Side-chain swaps in an antibody against thioredoxin domain-containing protein 17

The target is thioredoxin domain-containing protein 17: MRLQELLSEIDRNAGKNIFIYFTGSKDKDGKSWCPDCNVADPVITDCATKLPEDSVLIRCEVGDRPTWKDPNNEYRKHDKLRLTCVPTLIKWGTQQRLNDVQCGKRDLVEMLLES

The starting binder is an antibody Fv with a heavy and a light chain: VH: EVQLVESGGGLVQPGGSLRLSCAASGFTFSLYDMNWVRQAPGKGLEWVGEIEVEIEGGTTHYAESVKGRFTISRDDSKNSLYLQMNSLKTEDTAVYYCARLGYGYGDPDDPDYYKQPWGQGTTVTVSS VL: DIVMTQTPLSLSVTPGQPASISCKSSQSLLASNGKNMLNWVLQKPGQSPQRLIYEASFRDSGVPDRFSGSGSGTDFTLKISRVEAEDVGVYYCMQDYNDITFGQGTKLEIK

The predicted pose of the binder on its target:
């Protein structure tokens, strides 16, 4: 997903509680180059099925490993994102986020999504 | 001057263990992913593994041939990279290089940012 | 693992003549950001390796302009327009798309 696509999706959901899950892209076999993303993906997917009507989770694939590791990556540089790891889960419009290890911990994910 | 200096090579029996060290100087070590590469006598270069910067979680990656036997670590306070080698095999006989390959978080305007320093290598011989 | 295949494995070149080395990867090295994650590395006799080319076509600082890299995806070429005596050594292609791997090497000798 490109940054402009993400920003458009955020605008489309104005007025909702917006959560954004940044994760490494998957290959044809559904496996990511990012080990922590493979751990977190099923946890995030399951927790997202329980979101209330006034909340949305946007899944944002940041690209392949070289694209993510590039220090000029658009998700690393954007003033409101400034990502340092994948996976990352954020509550848009707040400073609340979970880092790569935390995204694999169901209790922490549920806590952020209910905030 | 940007430098990497390996040490700790030697003669070891099959099944033994050895720890290699790499001392870095002349650049901000903590901002760069670090790698080990080896070269068996008369052979080509073979990547051994990588350790990422602590900002990225310090994640390690290994070649399949060494996975489970070798462990890469770093100590940013000592500007040092390490390779712990366990369950050594005769096919592990090689010159081992530390190298700054891949990615870094340094300033792109710094002339050292685009450099790819390699050490002089340290020799490991695994023999009965 | 991404397999890197170099051809030829050996070259013997008269000084002043061109040389060309091919490298093929078992999968595309073209990242989604448009960069080709392919490098060329030279190991001169008795020395540590040193990079010459990164991202398929960019010369490192201090590398003479007689060295040029080209290619994209799975097929890459290193060219030396006029070989000099100081160019002797073993040339490796190296991918850094995922878990670095090297080609077998191409030994360049002066005839």
């Amino acid at each position: 997903m490109r940054l402009q696509e993400l920003l458009s999706e955020i605008d489309r959901n104005a007025g909702k509680n917006i959560f954004i899950y940044f994760t490494g892209s998957k290959d044809k076999d559904g496996k990511s180059w990012c080990p922590d993303c493979n751990v977190a993906d099923p946890v995030i997917t399951d927790c997202a099925t329980k979101l209330p009507e006034d909340s949305v989770l946007i899944r944002c694939e940041v690209g392949d490993r070289p694209t993510w590791k590039d220090p000029n990556n658009e998700y690393r540089k954007h003033d409101k994102l400034r990502l340092t790891c994948v996976p990352t889960l954020i509550k848009w419009g707040t400073q609340q986020r979970l880092n790569d290890v935390q995204c694999g911990k169901r209790d922490l994910v549920e806590m952020l999504l209910e905030s | 001057e940007v430098q990497l200096v390996e040490s700790g090579g030697g003669l070891v029996q099959p099944g033994g263990s050895l720890r290699l060290s790499c001392a870095a100087s002349g650049f901000t070590f903590s901002l760069y992913d670090m790698n080990w590469v080896r070269q068996a006598p008369g052979k080509g270069l073979e990547w051994v593994g990588e350790i990422e910067v602590e900002i990225e979680g310090g994640t390690t990656h290994y070649a399949e041939s060494v996975k489970g036997r070798f462990t890469i670590s770093r100590d940013d306070s000592k500007n040092s990279l390490y390779l712990q080698m366990n369950s050594l095999k005769t096919e592990d006989t090689a010159v081992y290089y530390c190298a700054r390959l891949g990615y870094g978080y340094g300033d792109p305007d710094d002339p050292d940012y685009y450099k790819q320093p390699w050490g002089q290598g340290t020799t490991v011989t695994v023999s009965s | 693992d991404i397999v890197m295949t170099q051809t030829p494995l050996s070259l013997s070149v008269t000084p002043g003549q061109p040389a060309s080395i091919s490298c093929k990867s078992s999968q595309s090295l073209l990242a989604s950001n448009g960069k080709n994650m392919l490098n060329w590395v030279l190991q001169k006799p008795g020395q540590s390796p040193q990079r010459l080319i990164y991202e398929a076509s960019f010369r490192d600082s201090g590398v003479p302009d007689r060295f040029s890299g080209s290619g994209s995806g799975t097929d890459f070429t290193l060219k030396i327009s006029r070989v000099e005596a100081e160019d002797v050594g073993v040339y490796y292609c190296m991918q850094d798309y995922n878990d670095i791997t090297f080609g077998q090497g191409t030994k360049l000798e002066i005839k």

The site centers on the target stretch from Gly63 to Asn72, with Arg76, Leu83 and Thr84 nearby. Acidic heavy-chain residues face target Arg65, Lys69 and Arg76, while light-chain loops meet target Asp64, Pro66, Thr67 and Asp70. Numbering is sequential along each chain and follows no antibody scheme.

All structures and binding effects here are computed, and none has been checked by experiment. Each round alters the best design so far, called the template, and is judged against it.

Problem: Round 1 makes the light-chain swap Ala31Lys. How does a long, charged side chain fare here?

Solution: It ranks far worse. Alanine, in CDR-L1, rests against target Pro66, whereas lysine cannot be placed reliably. Crowding is a plausible cause, though there are no new contacts to confirm it.

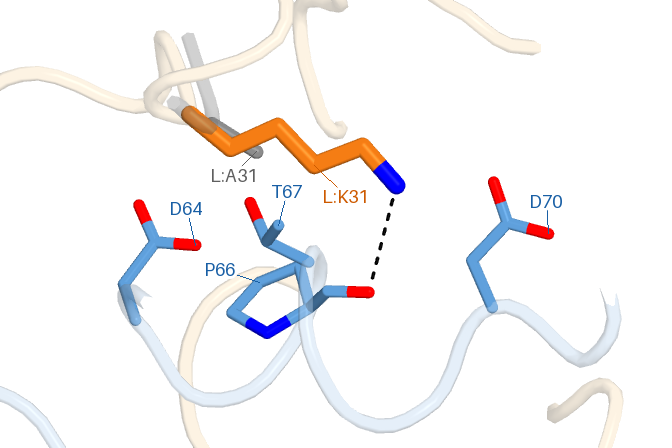
Light-chain Ala31Lys, with the old side chain in gray, the new one in orange, and target Asp64, Pro66, Thr67 and Asp70 in blue. These views use one predicted model apiece and draw its polar contacts as dashes; a bond that most other predictions lack is treated as absent in the text.

Problem: What follows from heavy-chain Glu52Trp + light-chain Lys35Trp in round 2?

Solution: Predicted binding is reduced. Glu52, in CDR-H2, forms salt bridges with target Arg65 and Lys69, and Lys35, in CDR-L1, pairs with target Asp70. Tryptophan at 52 instead lies against target Trp33 and Arg65, while the one at 35 finds no lasting partner. Light-chain Ser32 and Asn33 also lose contacts, although heavy-chain Ile55 reaches target Thr84. Lost charge pairing probably matters, but neither swap can be blamed alone.

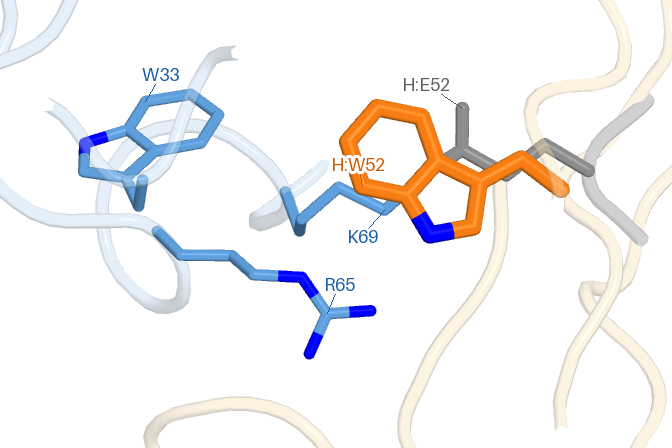
Heavy-chain Glu52Trp beside target Trp33, Arg65 and Lys69.

Problem: Round 3 tries light-chain Tyr97Leu in CDR-L3. What does trading a ring for a branched chain do?

Solution: The variant ranks worse. Tyrosine lies against target Asp64 and Pro66 and hydrogen-bonds to Asp64. Leucine has neither ring nor hydroxyl, and its position is too uncertain to show which loss matters.

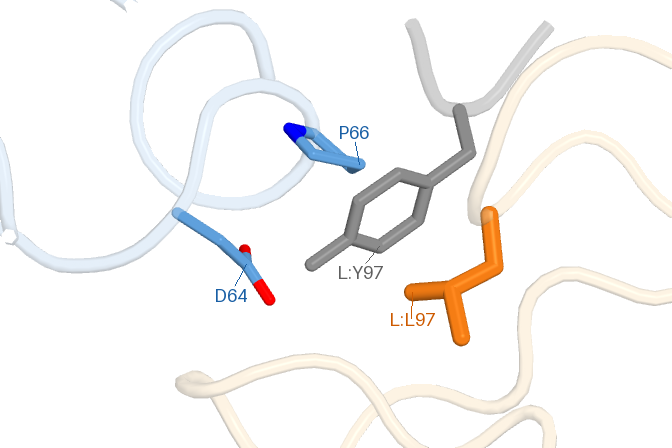
Light-chain Tyr97Leu with target Asp64 and Pro66.

Problem: How does heavy-chain Glu56Leu + light-chain Tyr97Val fare in round 4?

Solution: The pair is predicted to destabilize the complex greatly. Leucine cannot make the salt bridges from CDR-H2 Glu56 to target Lys69 and Arg76, and valine lacks the ring that covers target Asp64 and Pro66. Neither new residue is modeled with confidence, and their effects cannot be separated.

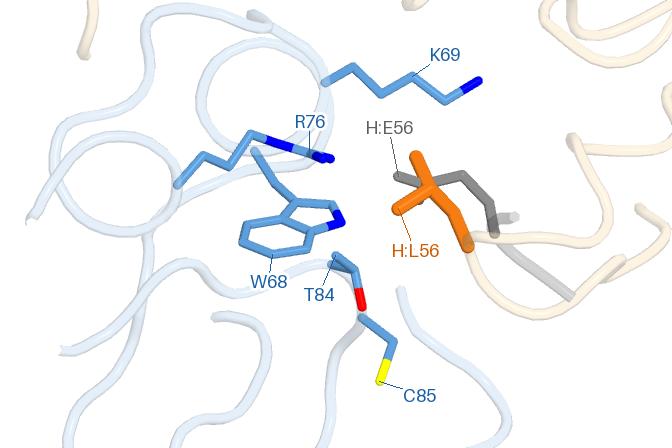
Heavy-chain Glu56Leu among target Trp68, Lys69, Arg76, Thr84 and Cys85.

Problem: Round 5 brings heavy-chain Glu52Asp + Val53Thr. Where does it rank?

Solution: It ranks about level with the template, which stays. The shorter aspartate keeps the salt bridge to target Arg65 but loses target Lys69, as does heavy-chain Tyr103. Position 53 makes no consistent contact either way. Reaching Lys69 from 52 seems dispensable, perhaps because heavy-chain Asp33 and Glu56 also pair with it.

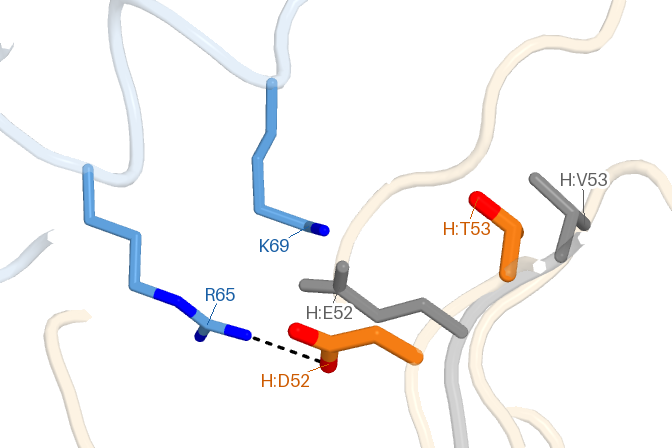
Heavy-chain Glu52Asp + Val53Thr near target Arg65 and Lys69.

Problem: What happens with light-chain Ala31Asn + Tyr97His in round 6?

Solution: Predicted binding is sharply reduced. Both original residues touch target Pro66, and neither replacement settles into a dependable position. More polar groups may suit the nonpolar proline ring poorly, though either swap could dominate.

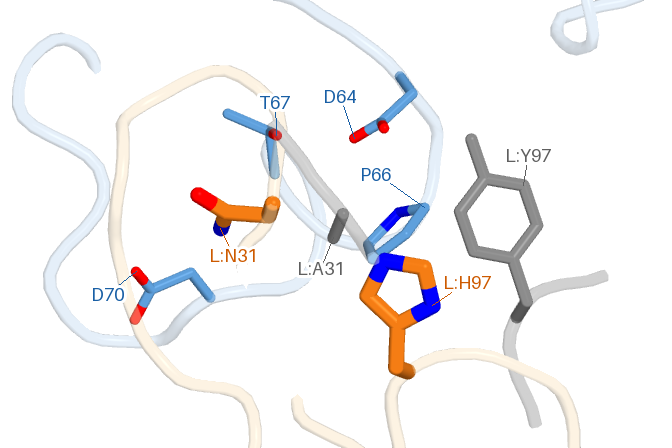
Light-chain Ala31Asn + Tyr97His with target Asp64, Pro66, Thr67 and Asp70.

Problem: Round 7 tests light-chain Ala31Leu. What does a larger nonpolar residue do?

Solution: It ranks far worse. Alanine's contact with target Pro66 gives way to a leucine of uncertain placement. Since charged lysine and nonpolar leucine both fare badly, size is the likelier limit.

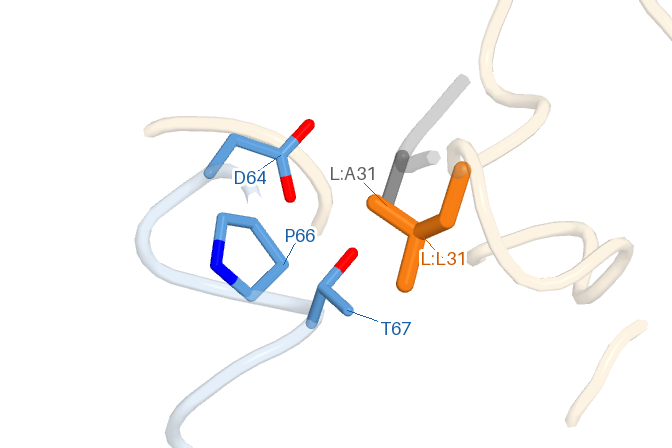
Light-chain Ala31Leu beside target Asp64, Pro66 and Thr67.

Problem: Round 8 tests heavy-chain Tyr105Trp in CDR-H3. What does a larger ring do?

Solution: It ranks better and becomes the template. Tyrosine only grazes target Lys69 and Arg76, whereas tryptophan packs against target Arg76 and Thr84. Heavy-chain Ile55 also meets Thr84. Heavy-chain Glu56 gives up its Arg76 salt bridge but gains a hydrogen bond to target Trp68 and packing against Lys69. The broad indole probably fills space that tyrosine leaves open.

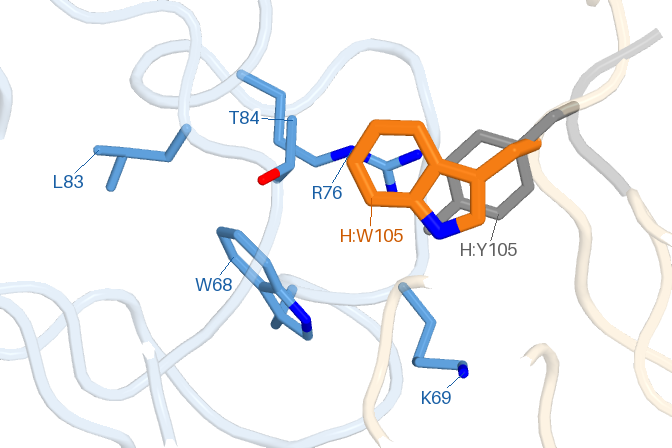
Heavy-chain Tyr105Trp among target Trp68, Lys69, Arg76, Leu83 and Thr84.

Problem: How does heavy-chain Ile55Leu, in CDR-H2, compare in round 9?

Solution: Predicted binding is essentially unchanged, and isoleucine stays. Both isomers lean on target Thr84, suggesting that this contact is indifferent to where the side chain branches.

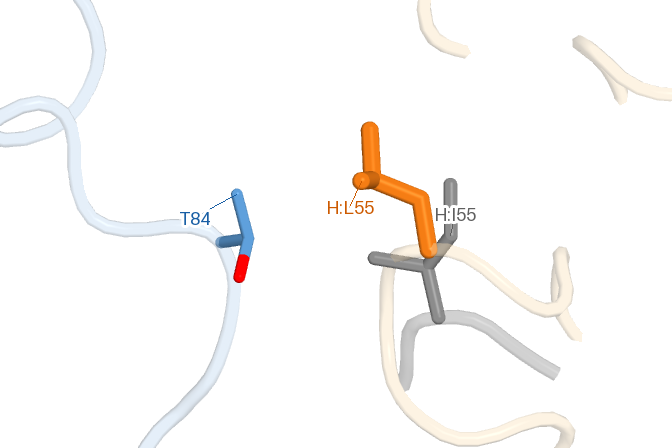
Heavy-chain Ile55Leu next to target Thr84.

Problem: Round 10 puts an acid into CDR-H3 with heavy-chain Tyr113Glu. What is the effect?

Solution: The swap is predicted to stabilize the complex and is carried forward. Glutamate touches target Pro71 just as tyrosine does, and the new contacts lie elsewhere. Heavy-chain Trp105 meets target Trp68, heavy-chain Tyr114 hydrogen-bonds to target Asn72, and light-chain Ser32 bonds to the backbone of target Asp64. The interface may settle more closely around the smaller residue.

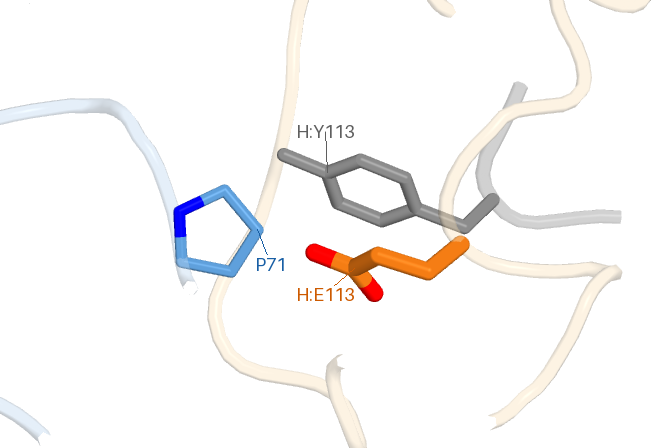
Heavy-chain Tyr113Glu next to target Pro71.

Problem: Round 11 applies heavy-chain Ile55Leu to this new template. How does it rank now?

Solution: It again ranks about the same and is not kept. Leucine preserves the contact with target Thr84, while heavy-chain Trp105 loses touch with target Leu83 at little apparent cost.

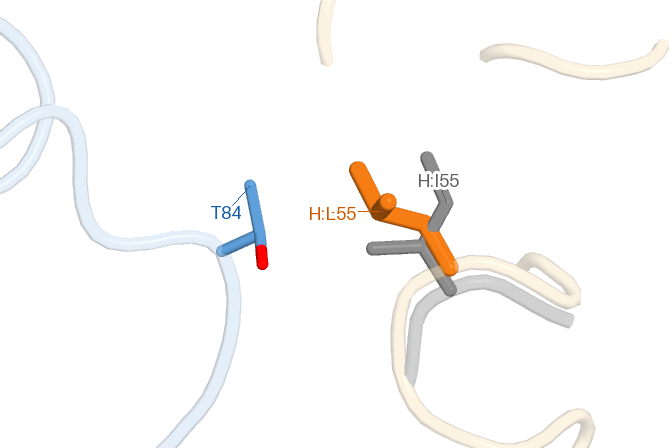
Heavy-chain Ile55Leu with target Thr84.

Problem: What comes of light-chain Ser32Asn + Phe58Lys in round 12?

Solution: Predicted binding is improved, and both swaps join the template. Asparagine keeps the backbone-mediated hydrogen bonds with target Asp64 and Thr67, and exchanges serine's bonds to their side chains for packing against Asp64. Position 58, in CDR-L2, has no stable target contact before or after. The added packing may help, but an indirect effect of lysine cannot be excluded.

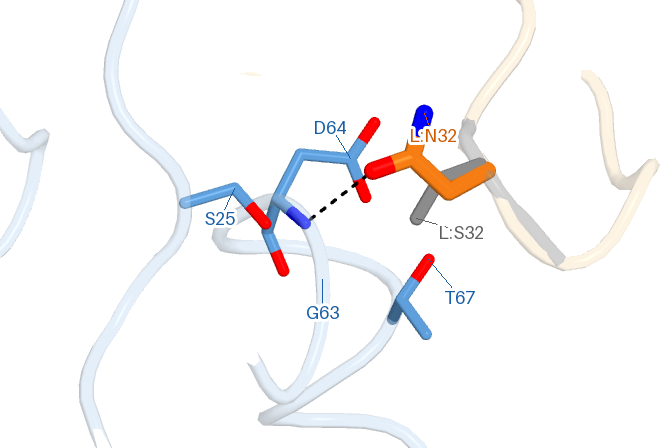
Light-chain Ser32Asn among target Ser25, Gly63, Asp64 and Thr67.

Problem: Round 13 returns to light-chain Tyr97Leu. How does the current template respond?

Solution: The variant ranks far worse. Leucine still touches target Pro66 but loses both the packing and the hydrogen bond with target Asp64. Heavy-chain Trp105 also parts from target Trp68 and Leu83. Gains elsewhere, including a salt bridge from heavy-chain Asp33 to target Arg65, apparently do not compensate.

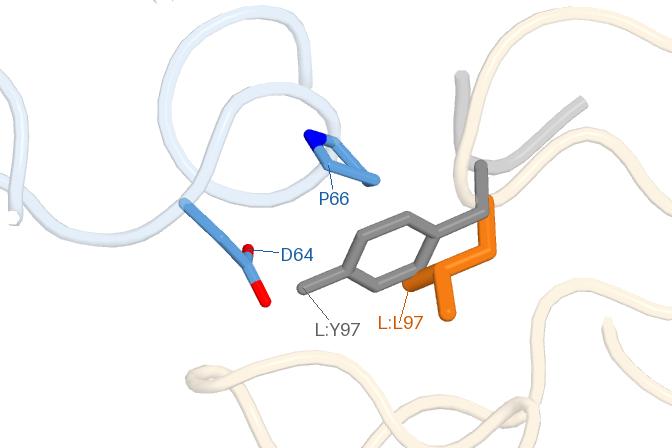
Light-chain Tyr97Leu beside target Asp64 and Pro66.

Problem: Round 14 combines heavy-chain Gly104Asp + light-chain Asn32Glu. What do the added acids do?

Solution: They are predicted to destabilize the complex. Gly104, in CDR-H3, hydrogen-bonds through its backbone to target Arg76, and aspartate loses that link. Glu32 keeps the backbone-mediated bonds and packs against target Gly63, Asp64 and Thr67, but brings its negative charge close to Asp64. Other contacts shift too: heavy-chain Glu56 regains Arg76, while it and heavy-chain Trp105 leave target Trp68. Charge repulsion, the loss of a flexible glycine, or both could be responsible.

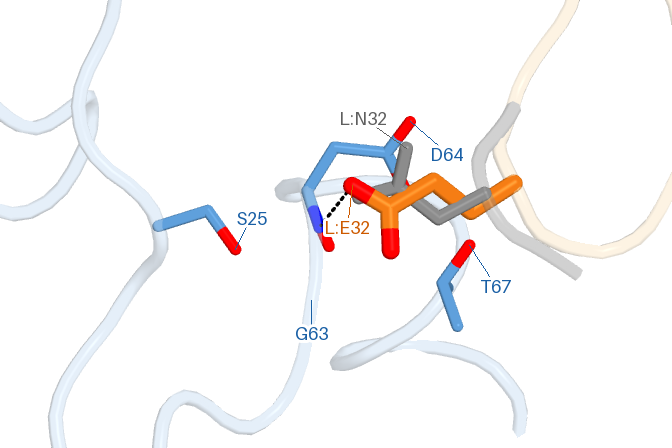
Light-chain Asn32Glu among target Ser25, Gly63, Asp64 and Thr67.

Problem: Where does heavy-chain Glu113Arg + Tyr114Trp rank in round 15?

Solution: It ranks worse. Arginine keeps the contact with target Pro71 but puts a positive charge near target Arg76. Tryptophan rests on Pro71 in place of tyrosine's hydrogen bond to target Asn72. Either the repulsion or the missing bond could explain the drop.

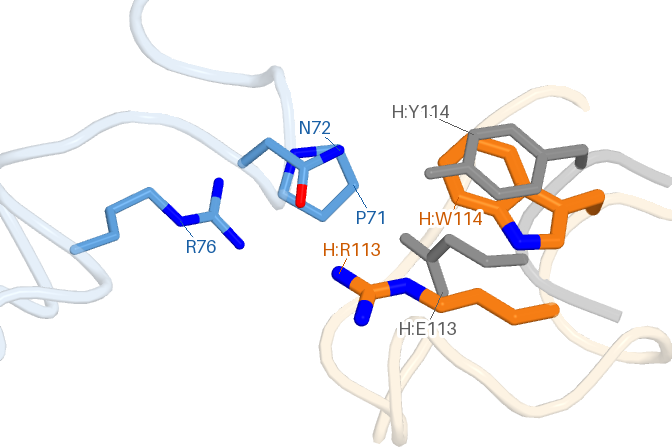
Heavy-chain Glu113Arg + Tyr114Trp with target Pro71, Asn72 and Arg76.

Problem: Round 16 makes light-chain Tyr97Phe. What does removing the hydroxyl do?

Solution: Predicted binding is about unchanged, and the template keeps tyrosine. Phenylalanine loses the hydrogen bond but still covers target Asp64 and Pro66. Set beside the leucine results, this suggests that the ring matters more than the hydroxyl.

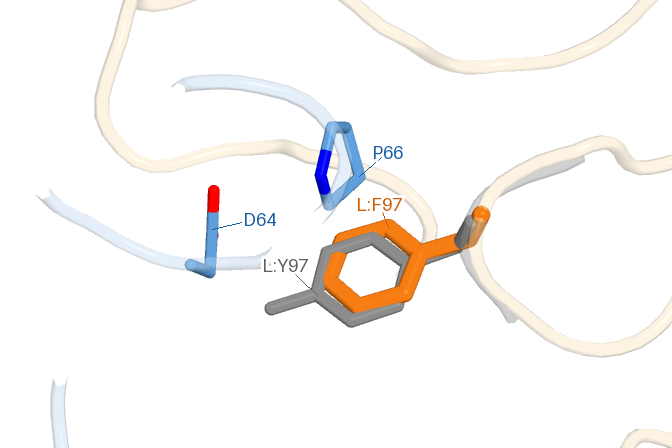
Light-chain Tyr97Phe with target Asp64 and Pro66.

The best design overall is the template from round 12, carrying heavy-chain Tyr105Trp + Tyr113Glu and light-chain Ser32Asn + Phe58Lys. It ranks far better than the start, and its interface is predicted with confidence.

Its sequence is: VH: EVQLVESGGGLVQPGGSLRLSCAASGFTFSLYDMNWVRQAPGKGLEWVGEIEVEIEGGTTHYAESVKGRFTISRDDSKNSLYLQMNSLKTEDTAVYYCARLGYGWGDPDDPDEYKQPWGQGTTVTVSS VL: DIVMTQTPLSLSVTPGQPASISCKSSQSLLANNGKNMLNWVLQKPGQSPQRLIYEASKRDSGVPDRFSGSGSGTDFTLKISRVEAEDVGVYYCMQDYNDITFGQGTKLEIK

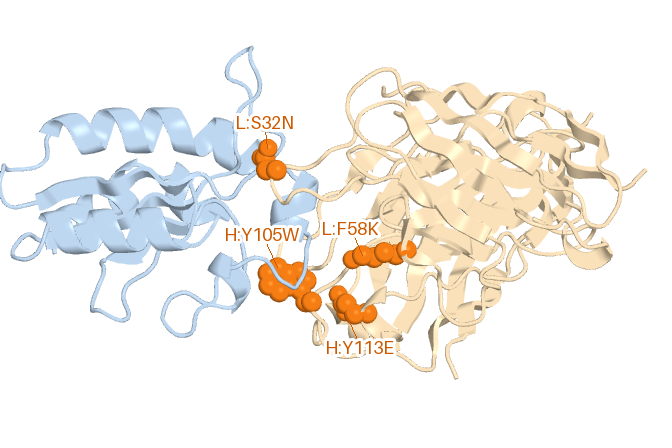
The whole final complex, with the target in pale blue, the binder in pale orange, and side chains that differ from the start as orange spheres.

Against this target, the predictions favor acids at heavy-chain 33, 50, 52 and 56, facing target Arg65 and Lys69. They favor tryptophan at heavy-chain 105, spread across target Trp68, Arg76, Leu83 and Thr84, with either isoleucine or leucine at heavy-chain 55. Glutamate is preferred to tyrosine at heavy-chain 113. Heavy-chain Gly104 and Tyr114 supply hydrogen bonds, although neither is tested alone.

On the light chain, the predictions favor a small alanine at 31 and a tyrosine or phenylalanine ring at 97, both against target Pro66. The best design also has neutral polar residues at light-chain 32 and 33 for hydrogen bonding, and light-chain Lys35 opposite target Asp70. The modeled results argue against bulk at light-chain 31 and aliphatic residues at light-chain 97. More tentatively, since the evidence comes from paired swaps, they argue against replacing salt bridges with hydrophobic groups and against placing like charges near target Asp64 or Arg76.